Mutations in a nanobody designed against a PD(D/E)XK endonuclease domain

The starting design is a 114-residue nanobody that sets all three of its CDR loops against a partly acidic, partly hydrophobic surface of the target, a PD(D/E)XK endonuclease domain-containing protein from a Flammeovirgaceae bacterium. All structures and binding effects described here are predicted, not measured.

Target sequence: MTTIRKGRIGELEVTQDLLKKGWNVYSPVVDDHGIDLVAEKGNITHHIQVKTKRPSKGKTSIEVVIRIPSKADYLAVPLAMHKCVCYIPVDVSVESFKNKKSIALAFKKSKNGQVVDRNWYEDYLELPE

Starting nanobody: DVQLQESGGGLVQAGGSLRLSCAASGSISRFNSMGWWRQAPGKEREFVARIFRSGRTKLADSVKGRFTISIDSAENTLALQMNRLKPEDTAVYYCFAQLARKYWGQGTQVTVSS

Co-folded model of the target and the binder:
């Protein structure tokens, strides 16, 4: 099934990134819609939900929906075009994201070039230790 | 656990400056971001400034050009330099730090008299 395979590929991309960064990675025995991976380093444990997104041609950002309440600590968003993974904390408040339960991750400047008040993907490349 | 403590608040005349500091338990470099919110009497808490581990910053439109947010690695503190203060800047200023959750300080009062 294409959707299941895409989801598993995303989890493997996140797993690879975490392993390269020195995390232990665990998967649930039962498919849990809220938690795809668990990352562990020392006494730190993070519950991770993987979000696989493919931007449309010409887009300068992607929208990541954050469901509340969430079982996860972080949403991991693999960005294949930039060969990286973003880790977005799930603690979303209206004040932080105005009136949305989502975050737009920017990876290119807008076409006008002057509006830069965005959530840049480079700010989310680290899972906190 | 994360513990945050603000300092540097006080009374200042309009046009003056203040520098707020926020000390954190443990290394400040572990946070995804840190920042400042403020709350004036009878109003909702509002965003002031945020700094990311990358060094990138965001400021609210109302404080751009007047406030600067920075991290002092040697002192392990977050700072907010507030210049050209206006009576409208009067509020309790809260430090926050972001991991999976946001953690908040107890706040420090800033009062700008005309």
């Amino acid at each position: 099934m294409t959707t299941i395979r895409k989801g598993r590929i995303g989890e493997l991309e996140v797993t690879q990134d975490l392993l390269k960064k020195g995390w232990n990675v665990y998967s649930p025995v039962v498919d849990d819609h809220g938690i795809d991976l668990v990352a562990e380093k020392g006494n730190i444990t993070h519950h991770i939900q993987v979000k696989t997104k493919r931007p449309s041609k010409g887009k300068t950002s992607i929208e990541v929906v954050i469901r509340i309440p969430s079982k996860a600590d972080y949403l991991a968003v693999p960005l294949a075009m930039h060969k990286c993974v973003c880790y977005i904390p799930v603690d979303v408040s209206v004040e932080s994201f105005k009136n949305k339960k989502s975050i737009a991750l920017a990876f290119k400047k807008s076409k006008n070039g002057q509006v830069v008040d965005r959530n840049w993907y480079e700010d989310y490349l680290e899972l906190p230790e | 656990d994360v513990q945050l403590q603000e300092s540097g608040g006080g009374l200042v005349q309009a046009g003056g400056s203040l520098r707020l500091s926020c000390a954190a338990s443990g290394s400040i470099s572990r946070f995804n971001s840190m920042g400042w919110w403020r709350q004036a009497p009878g109003k909702e808490r509002e965003f002031v400034a945020r700094i990311f581990r990358s060094g990138r910053t965001k400021l609210a439109d109302s404080v751009k050009g007047r406030f600067t947010i920075s991290i002092d690695s040697a002192e392990n503190t977050l700072a907010l330099q507030m210049n050209r203060l206006k009576p409208e800047d009067t509020a309790v200023y809260y430090c926050f730090a972001q991991l999976a959750r946001k953690y908040w300080g107890q706040g420090t009062q800033v009062t700008v008299s005309s």

In CDR1, Asn32 hydrogen-bonds to target Tyr74. CDR2 gathers around target Asp123, which takes a hydrogen bond from Ser54, forms a salt bridge with Arg56 and, together with target Tyr124, lies against Phe52. CDR3 covers target Asp73, Tyr74, Pro89 and Pro128, and its backbone hydrogen-bonds to target Asp91. Each candidate is made from and compared with the best design so far, called the template.

The first candidate, K58L in CDR2, is expected to be a stronger binder and becomes the template. Lys58 only grazes the target loop from Asp117 to Asn119, whereas leucine rests on Asp117 and Arg118, perhaps fitting better than a flexible, charged chain. The nanobody also shifts, bringing framework Lys64 against target Asp117 and drawing CDR3 off target Tyr74 and Pro128, so the gain may not be purely local.

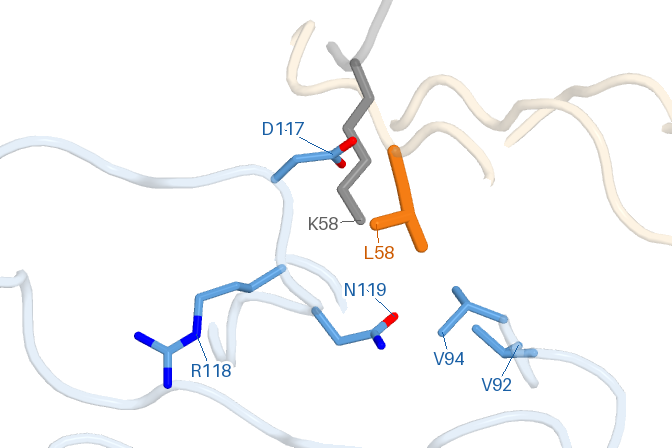
K58L beside target Asp117, Arg118 and Asn119, with the old side chain gray, the new one orange and target residues blue. The close-ups each come from a single predicted structure, whose polar contacts are dashed; only those that persist from model to model count as bonds in the text.

R56I, also in CDR2, is expected to give a weaker binder. The template's Arg56 lies along target Trp120 and Asp123, and with isoleucine the nanobody cannot be placed reliably. A short, branched hydrocarbon probably lacks the reach and charge that suit this acidic site.

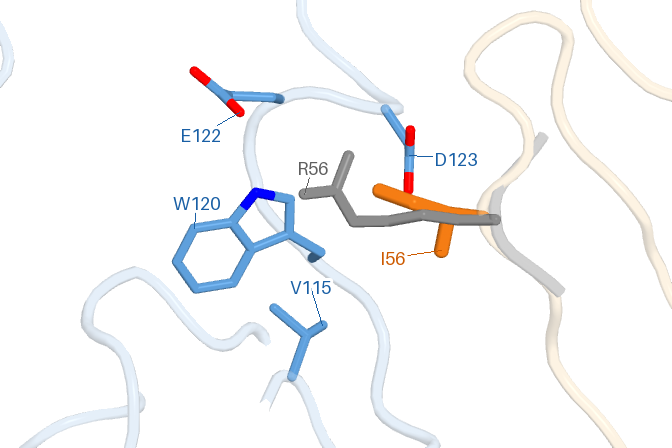
R56I, overlaid on the template's pose, near target Trp120, Glu122 and Asp123.

With S54G/R56K, a much weaker binder is expected. Glycine removes the hydroxyl that bonds to target Asp123, while lysine keeps the charge of Arg56 but not its flat, hydrogen-bonding guanidinium group. No dependable complex emerges, and the effects of the two mutations cannot be separated.

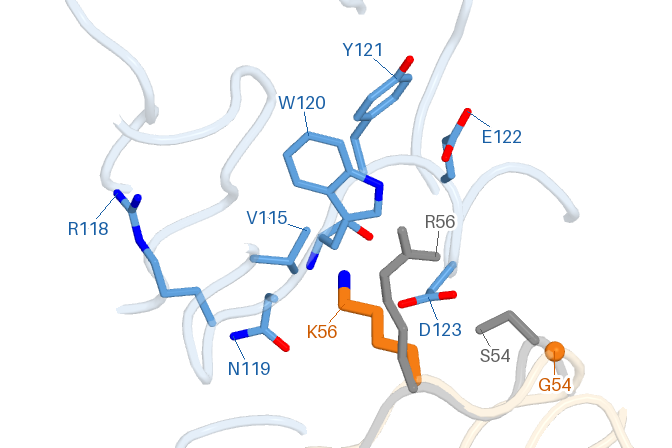
S54G/R56K, overlaid on the template's pose, near target Arg118, Trp120 and Asp123.

The CDR2 candidate F52E is expected to bind more weakly. Its placement is uncertain, but it trades a ring that rests on target Asp123 and Tyr124 for a carboxylate, which would plausibly repel the aspartate.

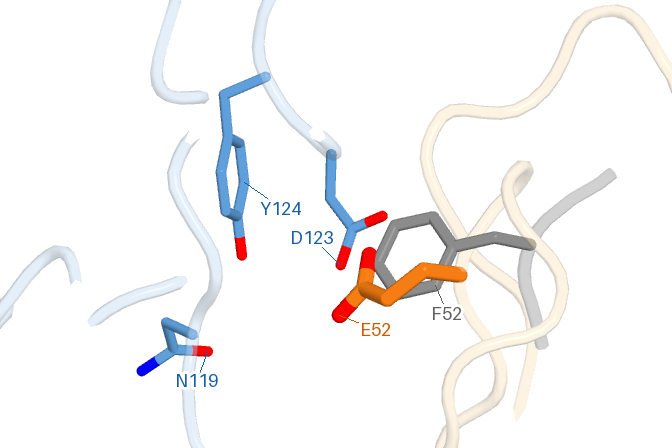
F52E beside target Asn119, Asp123 and Tyr124.

R56T is expected to be a much weaker binder, and it settles into no clear orientation. Threonine is polar, but it is uncharged and probably too short to replace arginine against target Trp120 and Asp123.

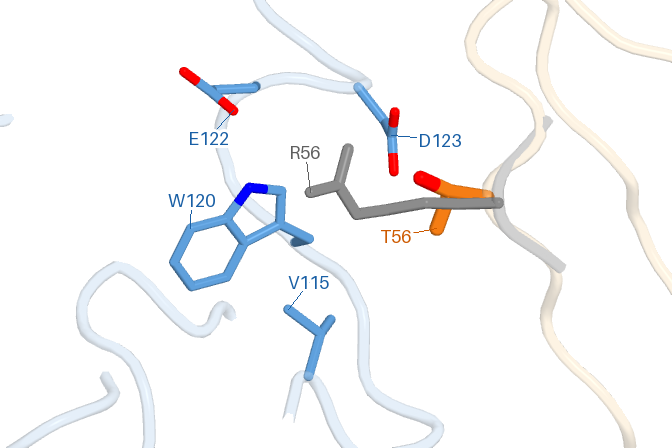
R56T, overlaid on the template's pose, near target Trp120 and Asp123.

R53S/K102A is expected to be a much stronger binder, and both mutations enter the template. Neither arginine nor serine at CDR2 position 53 makes lasting contact with the target. In CDR3, the salt bridge from Lys102 to target Asp91 gives way to a hydrogen bond from the Ala102 backbone.

The nanobody shifts again, so that its Arg50 pairs with target Glu95, Phe96 meets target Val94 and Gln98 hydrogen-bonds to the backbone of target Asp91. In exchange, Arg56, Leu58 and Lys64 leave target Trp120, Arg118 and Asp117, respectively. Shortening two long, charged side chains may permit a better overall fit, although neither mutation can be credited alone.

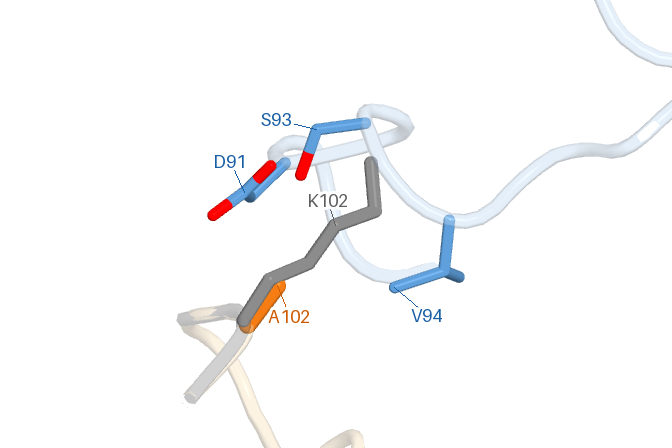
K102A near target Asp91, Ser93 and Val94, with the earlier binder overlaid on the new pose.

A much weaker binder is expected from R30K/A100L. In the template, Arg30 of CDR1 bonds to the backbone of target Glu129, and Ala100 of CDR3 sits against target Asp73 and Tyr74. The candidate has no trustworthy pose. Leucine may crowd the space that alanine fills, but the lysine could also contribute.

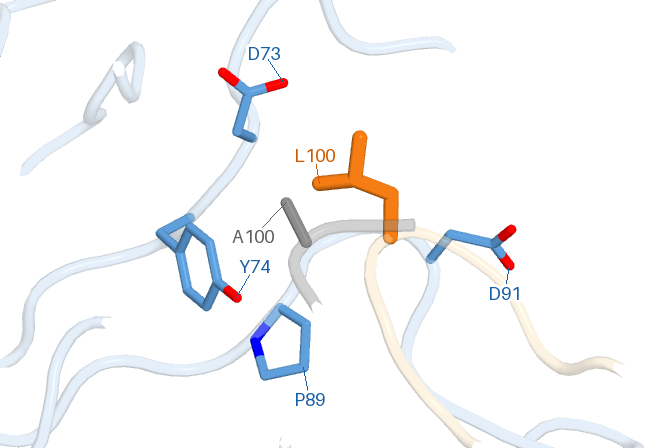
A100L among target Asp73, Tyr74, Pro89 and Asp91.

L58Y is expected to leave binding about unchanged and is not kept. Where leucine touches target Asp117, tyrosine lies against target Arg118 and hydrogen-bonds to Asp123. The binder's Arg56 meanwhile loses its bond to the Arg118 backbone, which may cancel the gain.

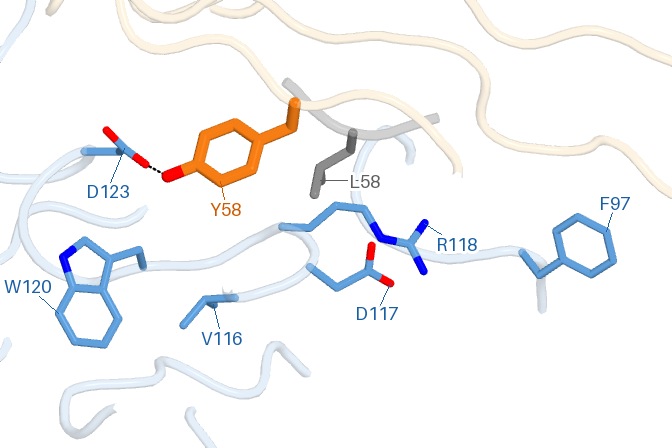
L58Y beside target Asp117, Arg118 and Asp123.

The CDR3 candidate L99F is expected to be a comparable binder, so the template stands. Phenylalanine rests on target Pro128 as leucine does. Neither the larger ring nor a new hydrogen bond from binder Arg50 to target Tyr124 brings an evident benefit.

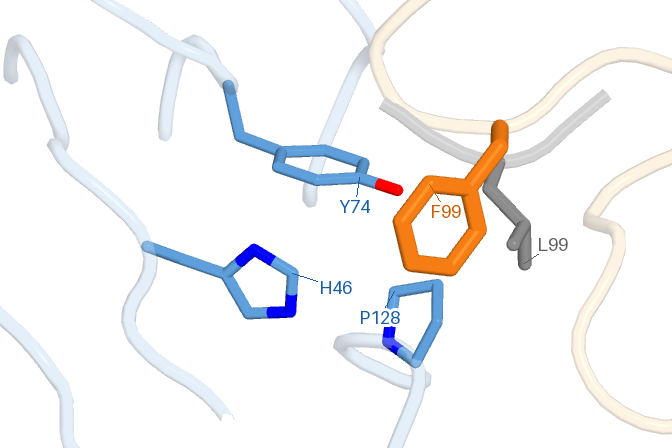
L99F near target His46, Tyr74 and Pro128.

R30F is expected to make the nanobody a weaker binder. The ring still touches target Glu129 but cannot supply arginine's hydrogen bond to its backbone. That loss seems to outweigh a new bond from binder Arg101 to the backbone of target Ala72.

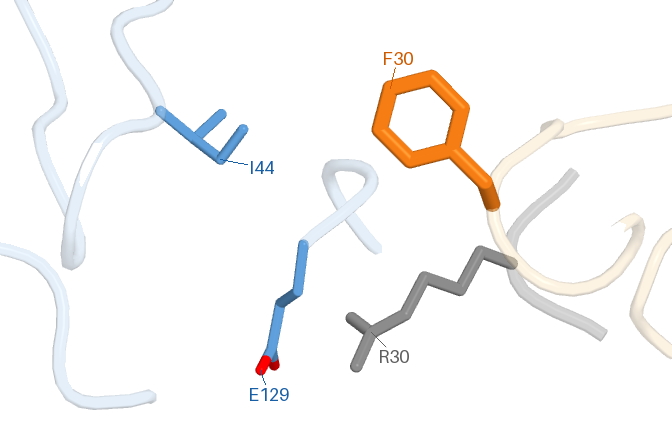
R30F near target Ile44 and Glu129.

For R56F, the expectation is a much weaker binder. Arg56 in this template forms a salt bridge with target Asp123 and a hydrogen bond to the backbone of target Arg118. Phenylalanine can make neither, and the lack of a well-defined complex suggests that bulk is no substitute.

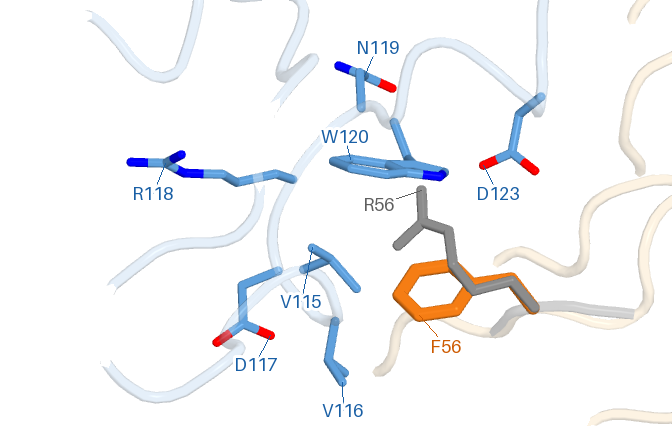
R56F, overlaid on the template's pose, near target Arg118, Trp120 and Asp123.

L58Y/L99V is expected to be a weaker binder. Position 58 trades contact with target Asp117 for a hydrogen bond to target Asp123, while Val99 stays on target Pro128. Binder Arg56 loses its bond to target Arg118 and gains a salt bridge with target Glu122. Since L58Y alone is neutral, the cost appears to come from valine or the pairing, though the contacts do not show why.

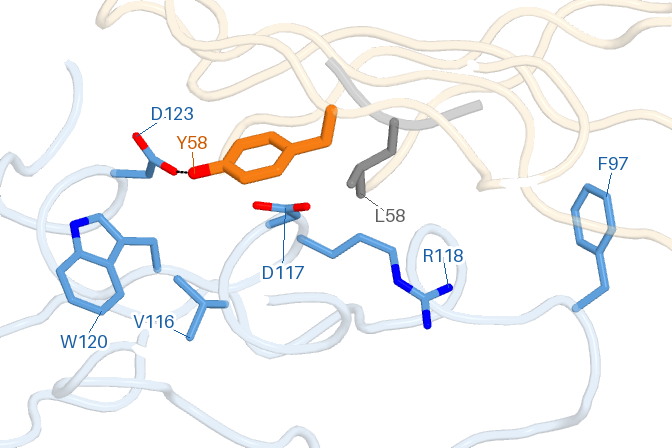
L58Y, from the paired mutation, beside target Asp117, Arg118 and Asp123.

Expected binding is much weaker with F52L, which yields no reliable placement. Leucine remains hydrophobic, so the surface of target Asp123 and Tyr124 seems to call for the broad, flat face of a ring.

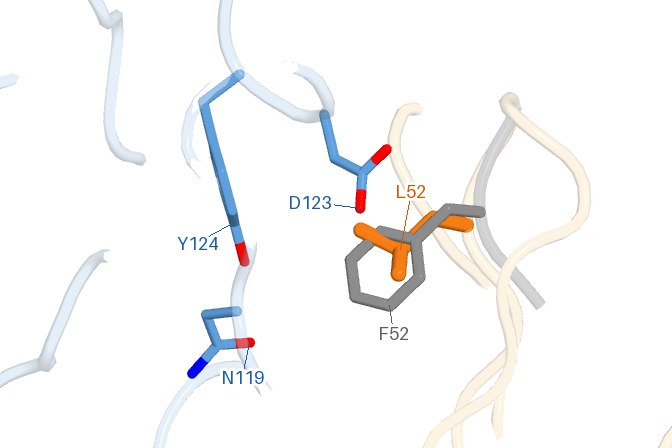
F52L beside target Asn119, Asp123 and Tyr124.

R56I/L99I is expected to be a much weaker binder, and its pose is unresolved. It alters the residue on target Pro128 and removes arginine's bonds to target Arg118 and Asp123. R56I is the likelier cause, given its effect on an earlier template, but L99I is not tested alone.

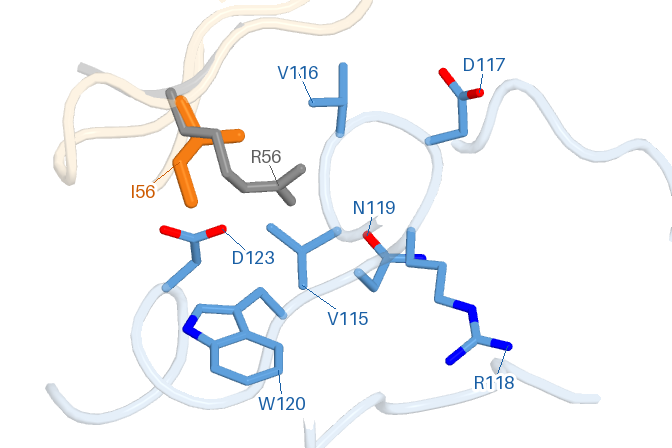
R56I, overlaid on the template's pose, near target Asp117, Arg118 and Asp123.

The candidate R56N/R101Y is expected to bind much more weakly. Arg101 in CDR3 only brushes target Asp91, whereas Arg56 holds target Arg118 and Asp123 with a length and charge that asparagine lacks. This points to position 56, although without a credible pose or a separate test, harm from the tyrosine cannot be excluded.

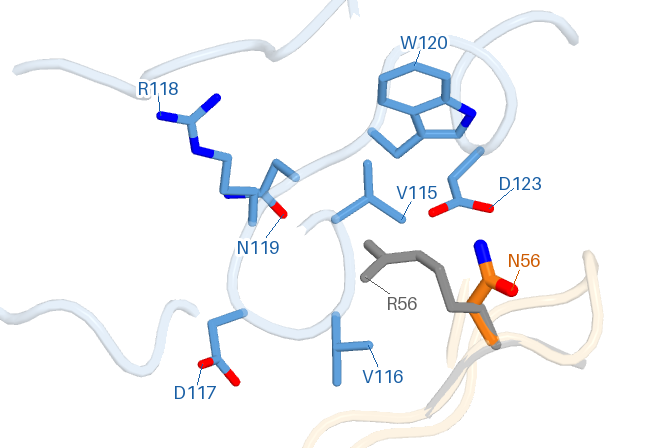
R56N, overlaid on the template's pose, near target Arg118 and Asp123.

S54T is expected to give a stronger binder and is carried forward. Threonine keeps serine's hydrogen bond to target Asp123 and also presses against that residue. Its extra methyl group probably tightens the fit while leaving the hydroxyl in place.

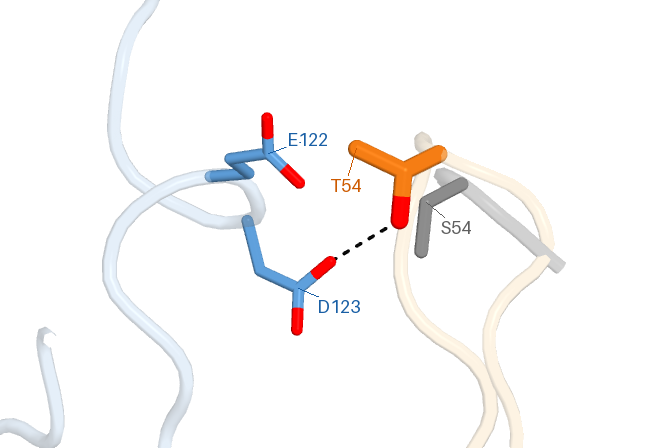
S54T beside target Glu122 and Asp123.

With A100G, the nanobody is expected to be a much weaker binder. Glycine retains the backbone hydrogen bond to target Tyr74, but loses alanine's packing against target Asp73 and Tyr74 and its backbone bond to target Asp91. Framework Trp37 also loses contacts with target Val94, Glu95 and Ser96, suggesting that a more flexible CDR3 loosens the neighboring interface.

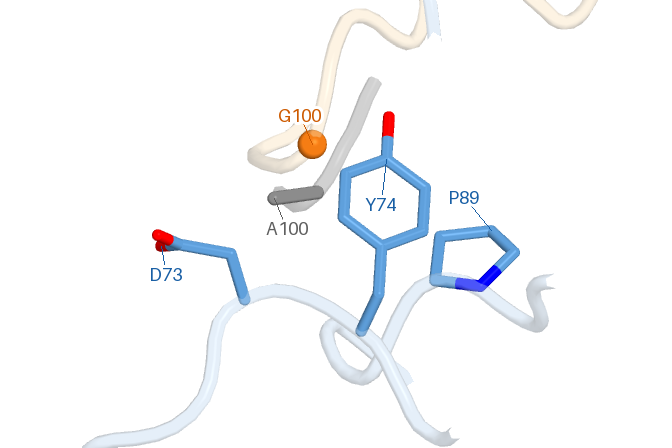
A100G among target Asp73, Tyr74 and Pro89.

L99G is expected to bind about as well as the template, which is retained. Glycine gives up target Pro128 and only skims target Tyr74 and Pro89. The binder's Trp37, Arg56 and Ala100 lose contacts with target Glu95, Val116 and Asp91, respectively. The contacts do not explain why this costs so little.

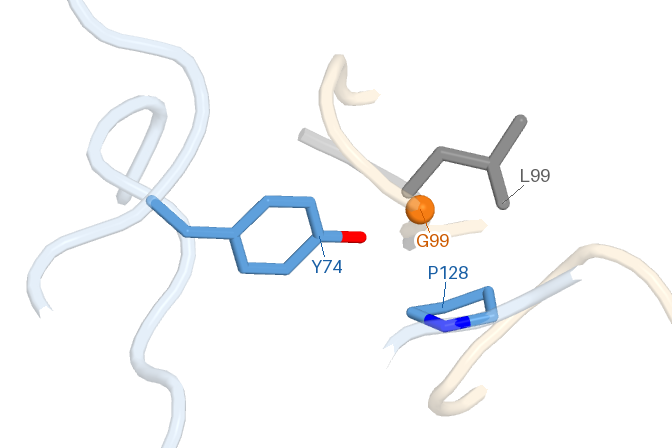
L99G near target Tyr74 and Pro128.

The best design overall carries R53S/S54T/K58L/K102A and is expected to be a much stronger binder than the starting nanobody, with a confidently predicted interface.

Final nanobody: DVQLQESGGGLVQAGGSLRLSCAASGSISRFNSMGWWRQAPGKEREFVARIFSTGRTLLADSVKGRFTISIDSAENTLALQMNRLKPEDTAVYYCFAQLARAYWGQGTQVTVSS

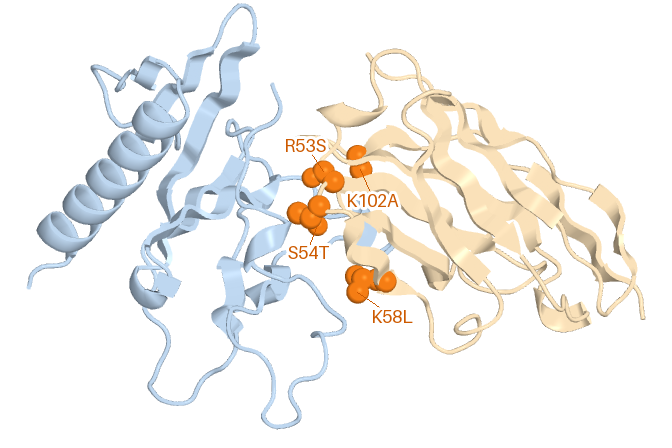
The whole final complex, with the target pale blue, the binder pale orange and side chains that differ from the start as orange spheres.

For this target, the predictions favor a CDR2 that surrounds target Asp123 with an aromatic ring at position 52, a threonine hydroxyl and methyl at 54, and arginine at 56. Leucine or tyrosine serves at 58, and arginine is preferred to phenylalanine at 30. In CDR3 they favor alanine at 100 against target Asp73 and Tyr74, with backbone hydrogen bonds to target Asp91, while position 99 tolerates both phenylalanine and glycine. Small residues at 53 and 102 are favored as a pair.

The final model also places binder Trp37, Phe96 and Trp104 on the hydrophobic patch of target Val94 and Phe97, and pairs binder Arg50 and Lys64 with target Glu95 and Asp117, although no mutation tests these positions. The predictions argue against replacing Arg56, even with another polar residue, against an acidic or aliphatic residue at 52, and against glycine, or possibly a bulky side chain, at 100.